The surface this minibinder covers is mostly β-strand, a mix of nonpolar and charged side chains bordered by loops. It belongs to a secretion system C-terminal sorting domain-containing protein from Brumimicrobium salinarum, and the sequence shown may be just one domain of it.

Target sequence: MYPNPTNGNVAVNISLNEEVNGQLYITDMNGRVLKTAFDNQILRAGDSRHQLATESLSKGIYLVHLIVGGERHVKRLVKQ

The binder has 89 residues and is largely helical, with one short strand.

Starting binder: DNLSARERRYMRVLSKVSRKKFIKFAEKHGFDKKDLKPLNKLSKDEYSYRARIRLVAIANEGIPEFDYSPEIREKKSKKVERLLKELLQ

Predicted structure:
Amino acid sequence: MYPNPTNGNVAVNISLNEEVNGQLYITDMNGRVLKTAFDNQILRAGDSRHQLATESLSKGIYLVHLIVGGERHVKRLVKQ
Amino acid sequence: DNLSARERRYMRVLSKVSRKKFIKFAEKHGFDKKDLKPLNKLSKDEYSYRARIRLVAIANEGIPEFDYSPEIREKKSKKVERLLKELLQ
């Protein structure tokens, strides 16, 4: 996930060994959804790159959530 | 928000740990105390839900990509189990 810290768009690289439905979104630390990149989208096997627009987000720490195959993956994102 | 069986298990284990102990653990693993203090005001169910998300985020710190391969998923699962063991000590 790059750049992190960011002041604008963030590229999220996703690596999959099979085709799955996926969800990608940003929350604050309290779980409020602030941005959704995609919801219930079929993601191809292999590597893919997805953009998150964070320009509208205030300075702070956020959580980036990827849900694939019913499994939640979370990373911290620092907005500057 | 649909929770997996694994996520529900993490929440059950976290509900057995005092909030003070979890907050100290999370601060040790890179969360700011200002972002952790609100956890003290949550209901029991909301607390375990939010604590689990922080636990998963800590487990993912050493993995630079969102990698869903079986090998990486197993590595993440093992790391979460080690962190839970640390919390229960």

All structures and outcomes here are computed, with each verdict resting on a score for a predicted interface and not on an experiment. Every mutation is in the binder, and each mutant is built on and compared with the baseline, the best design so far.

What does F31→D do in the loop after helix 2? The mutant is predicted to bind more weakly, so the baseline stays. F31 rests against target M29 and R76, whereas aspartate only grazes R76, and binder R54 loses its hydrogen bond to the backbone of target M29. An acid near an arginine may look attractive, but this spot seems to prefer a broad nonpolar ring.

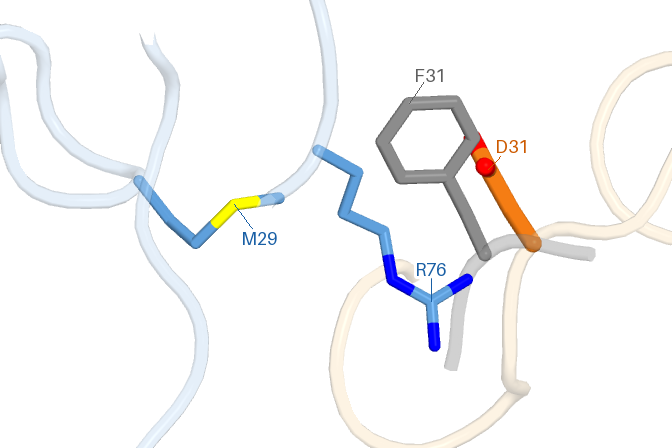
F31→D is shown with the old side chain in gray, the new one in orange, and target M29 and R76 in blue. These views use one predicted model apiece and draw its polar contacts as dashes; a bond that most other predictions lack is treated as absent in the text.

How does H29→W fare in helix 2? Predicted binding is about the same, and histidine is kept. Both residues hydrogen-bond to target R76 through their backbone, which may explain why this baseline tolerates a different ring.

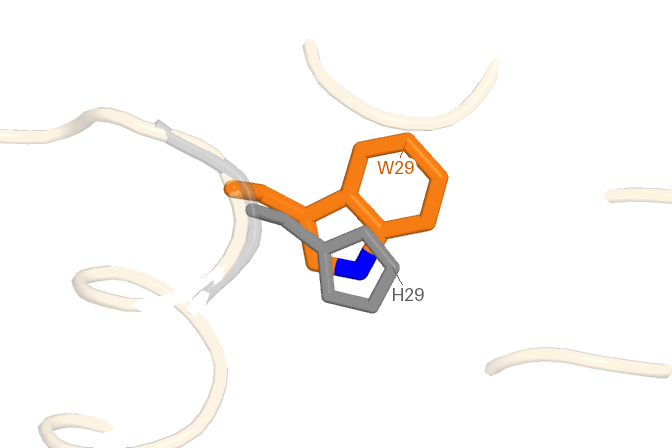
H29→W is shown with no target residue near enough to draw.

What about E61→W, in the loop after helix 4? Predicted affinity decreases, and the mutation is dropped. Tryptophan still lies against target R76 but cannot form glutamate's salt bridge with it. Binder H29 and F31 also lose their contacts with that arginine, suggesting that the bulky ring disturbs the whole arrangement around it.

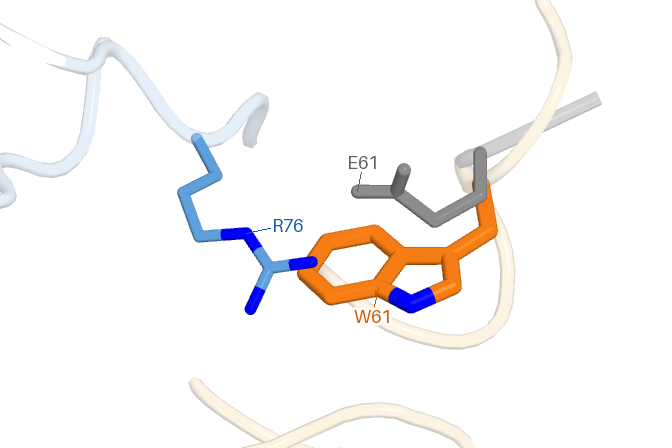
E61→W is shown beside target R76.

What happens when D35→M in helix 3 is paired with Y68→V, just past the strand? The pair is inferior by the score, and neither is kept. Methionine retains the contact with target M29 and adds target I61. Valine preserves tyrosine's backbone pairing with target S15 and its packing against target L16 and V68, and adds target H73. These gains do not explain the decline, and neither mutation can be singled out.

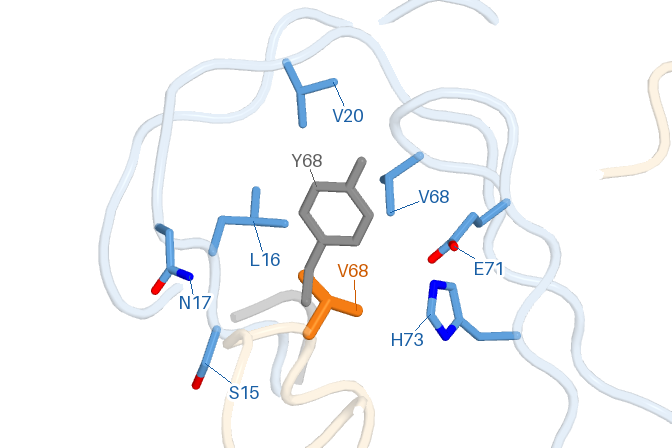
Y68→V is shown among target S15, L16, N17, V20, V68, E71 and H73.

How does helix 4 respond to A57→W? Predicted binding is far weaker, so alanine stays. Its methyl group sits against target V74, while the tryptophan mutant cannot be placed on the target with confidence. The likely reason is that a large ring has no room where the helix lies so close.

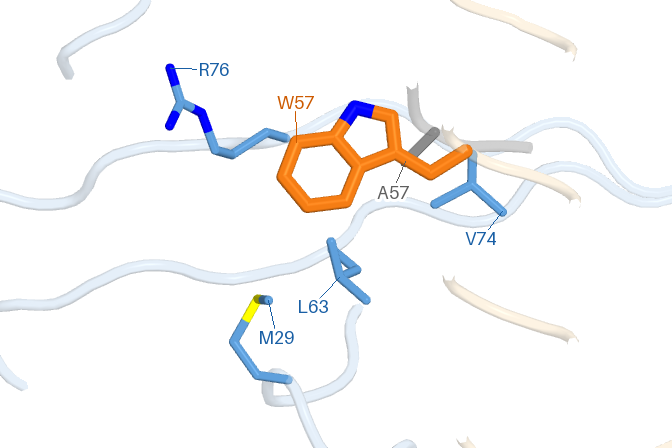
A57→W is shown with target M29, L63, V74 and R76.

What follows from H29→E and F31→Q together, in helix 2 and the next loop? Predicted affinity decreases sharply, leaving the baseline as it is. Position 29 loses its backbone hydrogen bond to target R76, and glutamine at 31 touches target M29 but no longer R76. Releasing that arginine at both positions plausibly accounts for the drop, though each mutation's share is unknown.

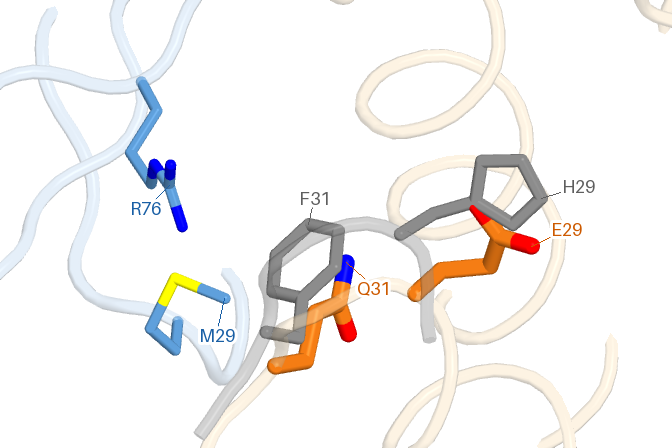
H29→E and F31→Q are shown with target M29 and R76.

And P64→L with E65→S, where the loop runs into the strand? This mutant is predicted to bind more tightly and becomes the baseline. Proline only brushes target M1 and K75, but leucine settles against target V10, V12, V64 and K75 and pairs its backbone with that of target N13. Serine gives up glutamate's hydrogen bond and packing with N13, while binder N60 gains contacts with target K75. Leucine offers both a nonpolar side chain and the backbone NH that proline lacks, a plausible benefit, although the two mutations are not tested separately.

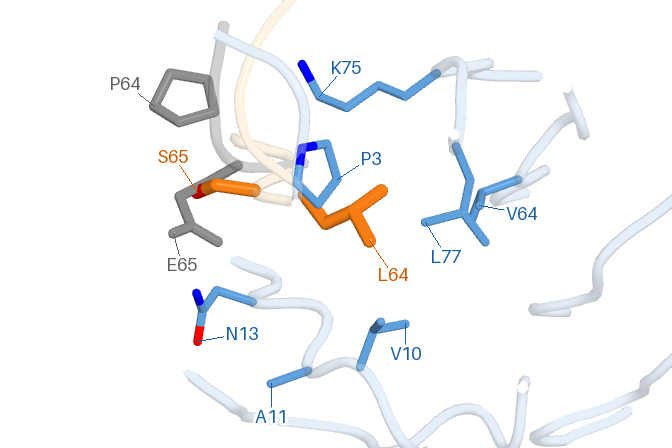
P64→L and E65→S are shown, the old binder laid onto the new pose, with target P3, V10, A11, N13, V64, K75 and L77.

What does removing a hydroxyl with Y49→F do in helix 4? Predicted binding is weaker, and tyrosine remains. Y49 hydrogen-bonds to target R72, which phenylalanine hardly reaches. New contacts with target P3 and N4 appear elsewhere, but apparently do not make up for the lost polar link.

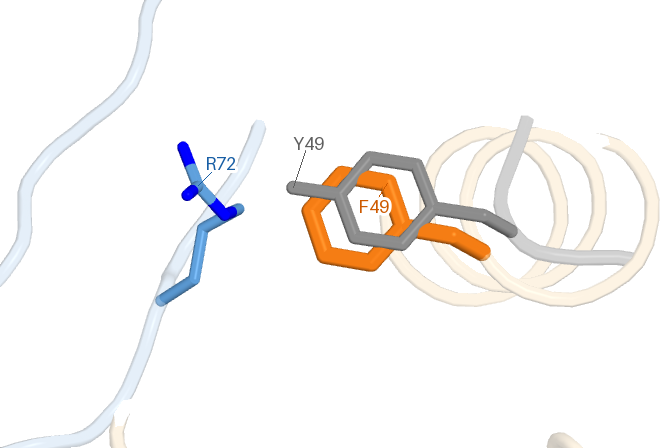
Y49→F is shown beside target R72.

How do F31→Y in the loop after helix 2 and N60→W in helix 4 fare together? The mutant is far inferior by the score and is set aside. In the baseline, F31 lies against target M29 and R76, and N60 hydrogen-bonds to target V74 and K75. The mutant has no reliable bound arrangement to compare. Tryptophan may crowd a close polar contact, but the added hydroxyl at 31 could also contribute.

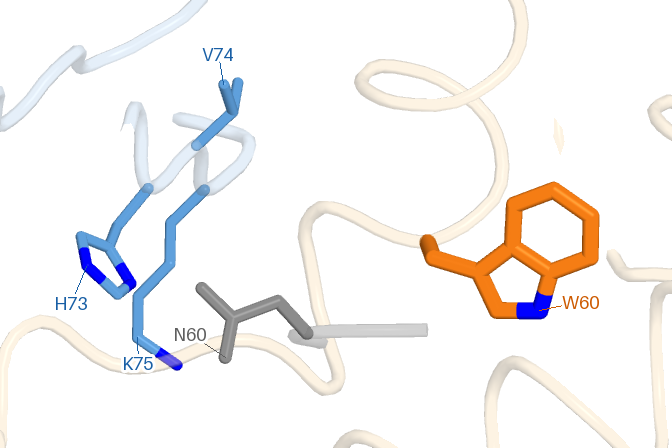
N60→W is shown, the mutant laid onto the earlier design's pose, with target H73, V74 and K75.

What does H29→W do in helix 2 now that the baseline carries L64 and S65? It is predicted to bind far more weakly, so histidine stays. The backbone bond to target R76 survives, and binder V56 gains packing with target V74. However, binder Y49 and N60 lose hydrogen bonds to target R72 and K75, respectively, and binder L64 leaves target V10. The local contact does not explain the result, but the contrast shows that a mutation tolerated in one background can be costly in another.

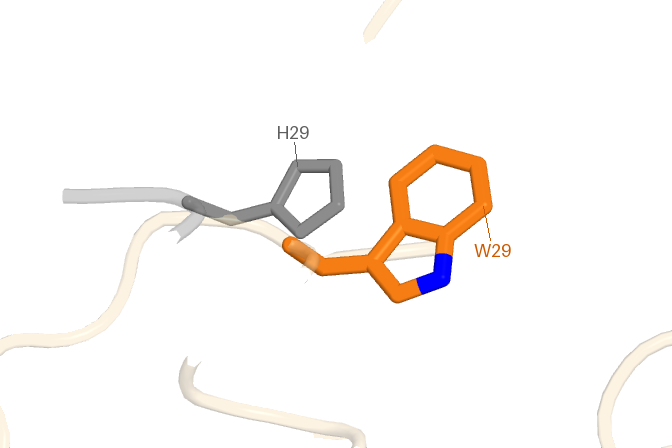
H29→W is shown on this baseline, with no target residue close enough to draw.

What comes of I63→P, in the loop before the strand? Predicted affinity increases, and the mutation joins the baseline. Proline keeps isoleucine's backbone hydrogen bond to target K75. On either side, binder G62 gains a backbone hydrogen bond to target N4 and binder L64 packs against the same residue, although binder D1 loses a salt bridge with target R72. Proline restricts the backbone and may hold the loop in a shape that suits its neighbours.

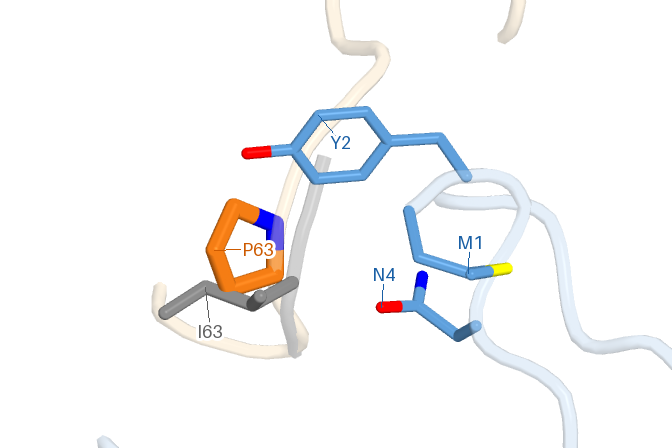
I63→P is shown with target M1, Y2 and N4.

How does R54→M in helix 4 compare? Predicted affinity is essentially unchanged, and the baseline keeps arginine. Methionine still lies against target M29 but cannot make arginine's hydrogen bond to its backbone, while binder R50 gains a hydrogen bond to target N30. The lost bond seems either dispensable or compensated.

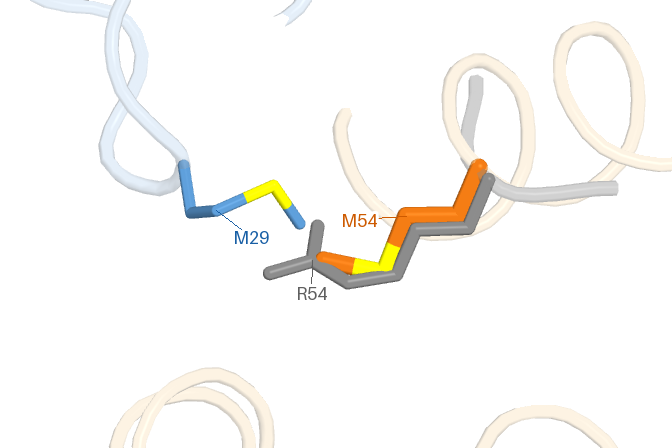
R54→M is shown beside target M29.

What about F66→M, in the strand itself? Predicted binding is much weaker, and phenylalanine is retained. F66 nestles among target V12, V64, L66, H73 and K75 while its backbone pairs with target N13 and S15. Methionine keeps only the V12 and K75 contacts, and the pairing disappears. Both side chains are nonpolar, so the ring's size and shape probably matter, filling the site and steadying the strand.

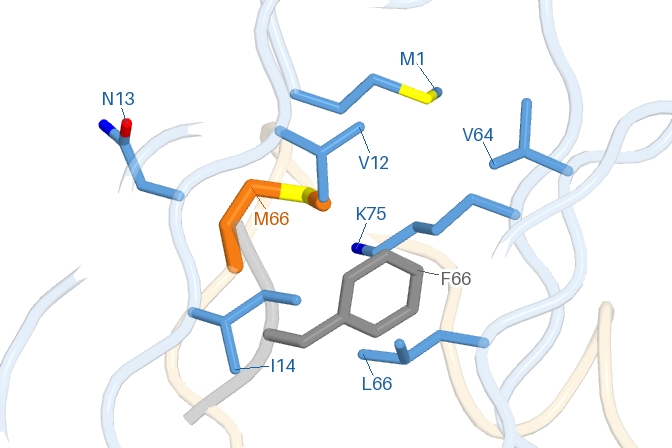
F66→M is shown among target M1, V12, N13, I14, V64, L66 and K75.

What is the effect of V56→P within helix 4? Predicted affinity decreases steeply, and valine stays. Proline actually makes fuller contact with target V74 than valine does here. Yet binder I53 leaves target R72 and V74 while picking up target L63, and binder Y49 loses its bond to target R72. Proline cannot donate a helical hydrogen bond, so it probably distorts the helix that presents these residues.

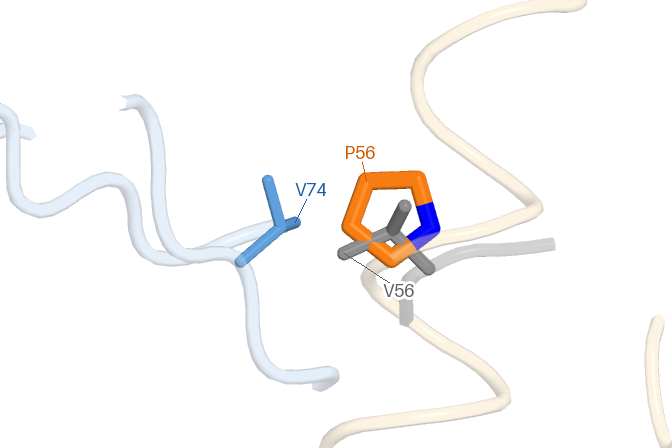
V56→P is shown beside target V74.

Where does R54→I in helix 4 lead? The mutant is superior by the score and becomes the baseline. Isoleucine keeps arginine's packing against target M29 without the hydrogen bond. Nearby, binder F31 gains target I61 and L63, and binder G30 adds a backbone hydrogen bond to target R76. Since methionine brings no gain here, nonpolar character alone seems insufficient, and the compact, branched shape may let the adjacent loop settle closer.

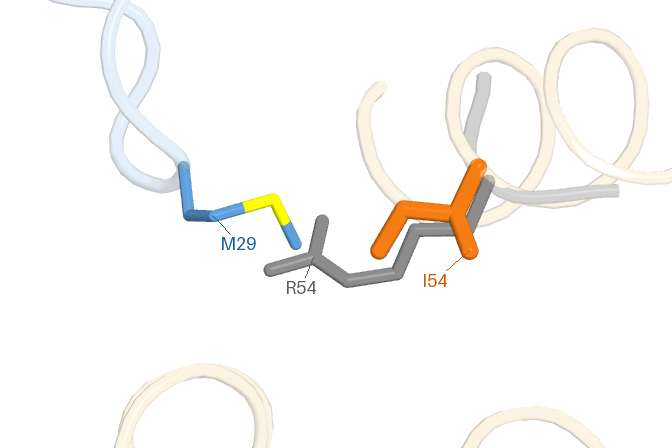
R54→I is shown beside target M29.

How does the loop after helix 4 take E61→P? Predicted binding holds about level, and glutamate is kept. Its salt bridge with target R76 and packing against target Y2 and P3 give way to a backbone hydrogen bond to target K75, with which binder N60 also gains contacts. The exchange appears even, so the salt bridge looks replaceable.

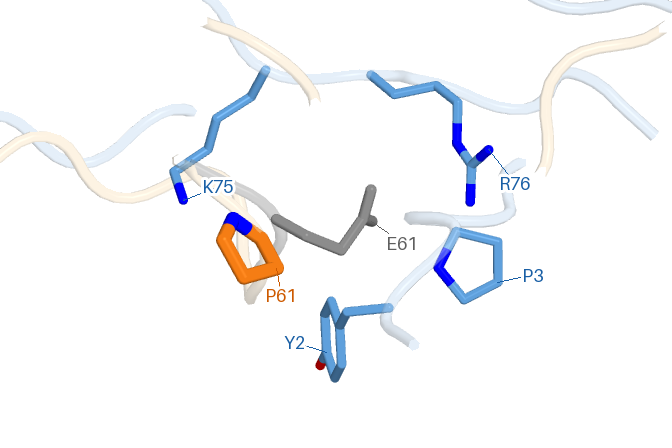
E61→P is shown with target Y2, P3, K75 and R76.

What does G62→N do in the same loop? The mutant is predicted to bind much more weakly, and glycine stays. G62 hydrogen-bonds through its backbone to target N4, whereas asparagine finds no lasting contact. Binder E61 also loses target P3 and its salt bridge with target R76, and binder L64 loses target N4. Glycine may allow a turn or close approach that a side chain disrupts.

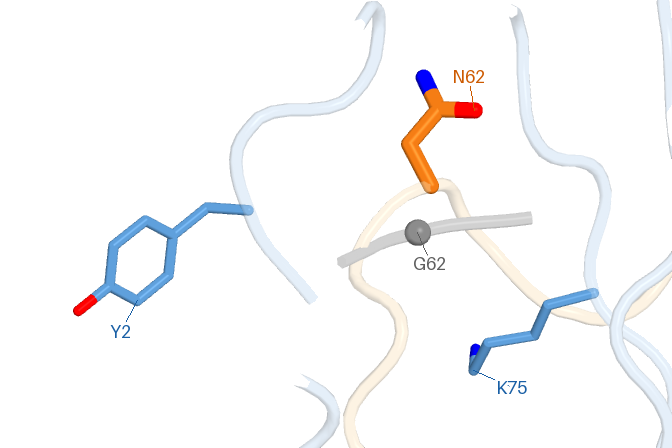
G62→N is shown with target Y2 and K75.

The best design overall carries R54→I, I63→P, P64→L and E65→S. It is predicted to bind far more tightly than the starting binder, and its interface is modelled with confidence.

Final binder: DNLSARERRYMRVLSKVSRKKFIKFAEKHGFDKKDLKPLNKLSKDEYSYRARIILVAIANEGPLSFDYSPEIREKKSKKVERLLKELLQ

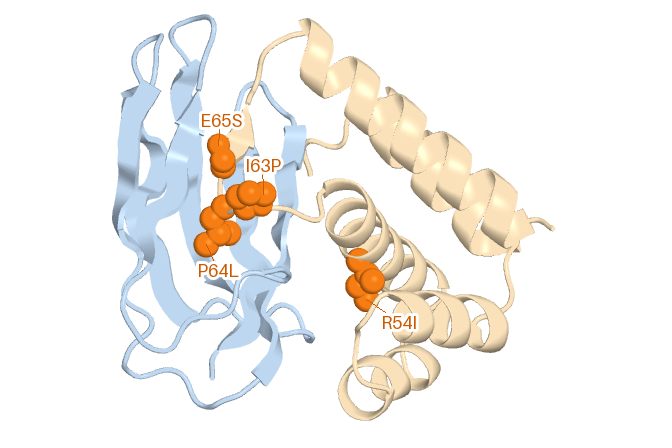
The final complex is shown with the target in pale blue, the binder in pale orange, and side chains that differ from the start as orange spheres.

For this target, the predictions favor a binder that pairs its backbone with target N13 and S15 and covers the nonpolar surface around target V12 and V64. Binder L64, F66 and Y68 supply the pairing, with leucine at 64 (tested only alongside serine at 65) and an aromatic ring at 66 covering that surface. The loop leading in does well with glycine at 62 and proline at 63, while 61 accepts glutamate or proline.

Along binder helix 4, the predictions favor a hydrogen-bonding tyrosine at 49, a branched isoleucine at 54 and a small side chain at 57, with I53 and V56 resting on target V74 and N60 hydrogen-bonding to target V74 and K75. Binder F31 provides a nonpolar ring against target M29, I61, L63 and R76, while the backbone just before it holds that arginine.

They disfavor tryptophan at binder 57 or 61, and at 29 once L64 and S65 are present, as well as aspartate at 31, proline at 56 inside the helix, asparagine at 62 and methionine at 66. Extra contacts at the mutated residue are a poor guide alone, since the favored mutations also come with new contacts at neighbouring positions.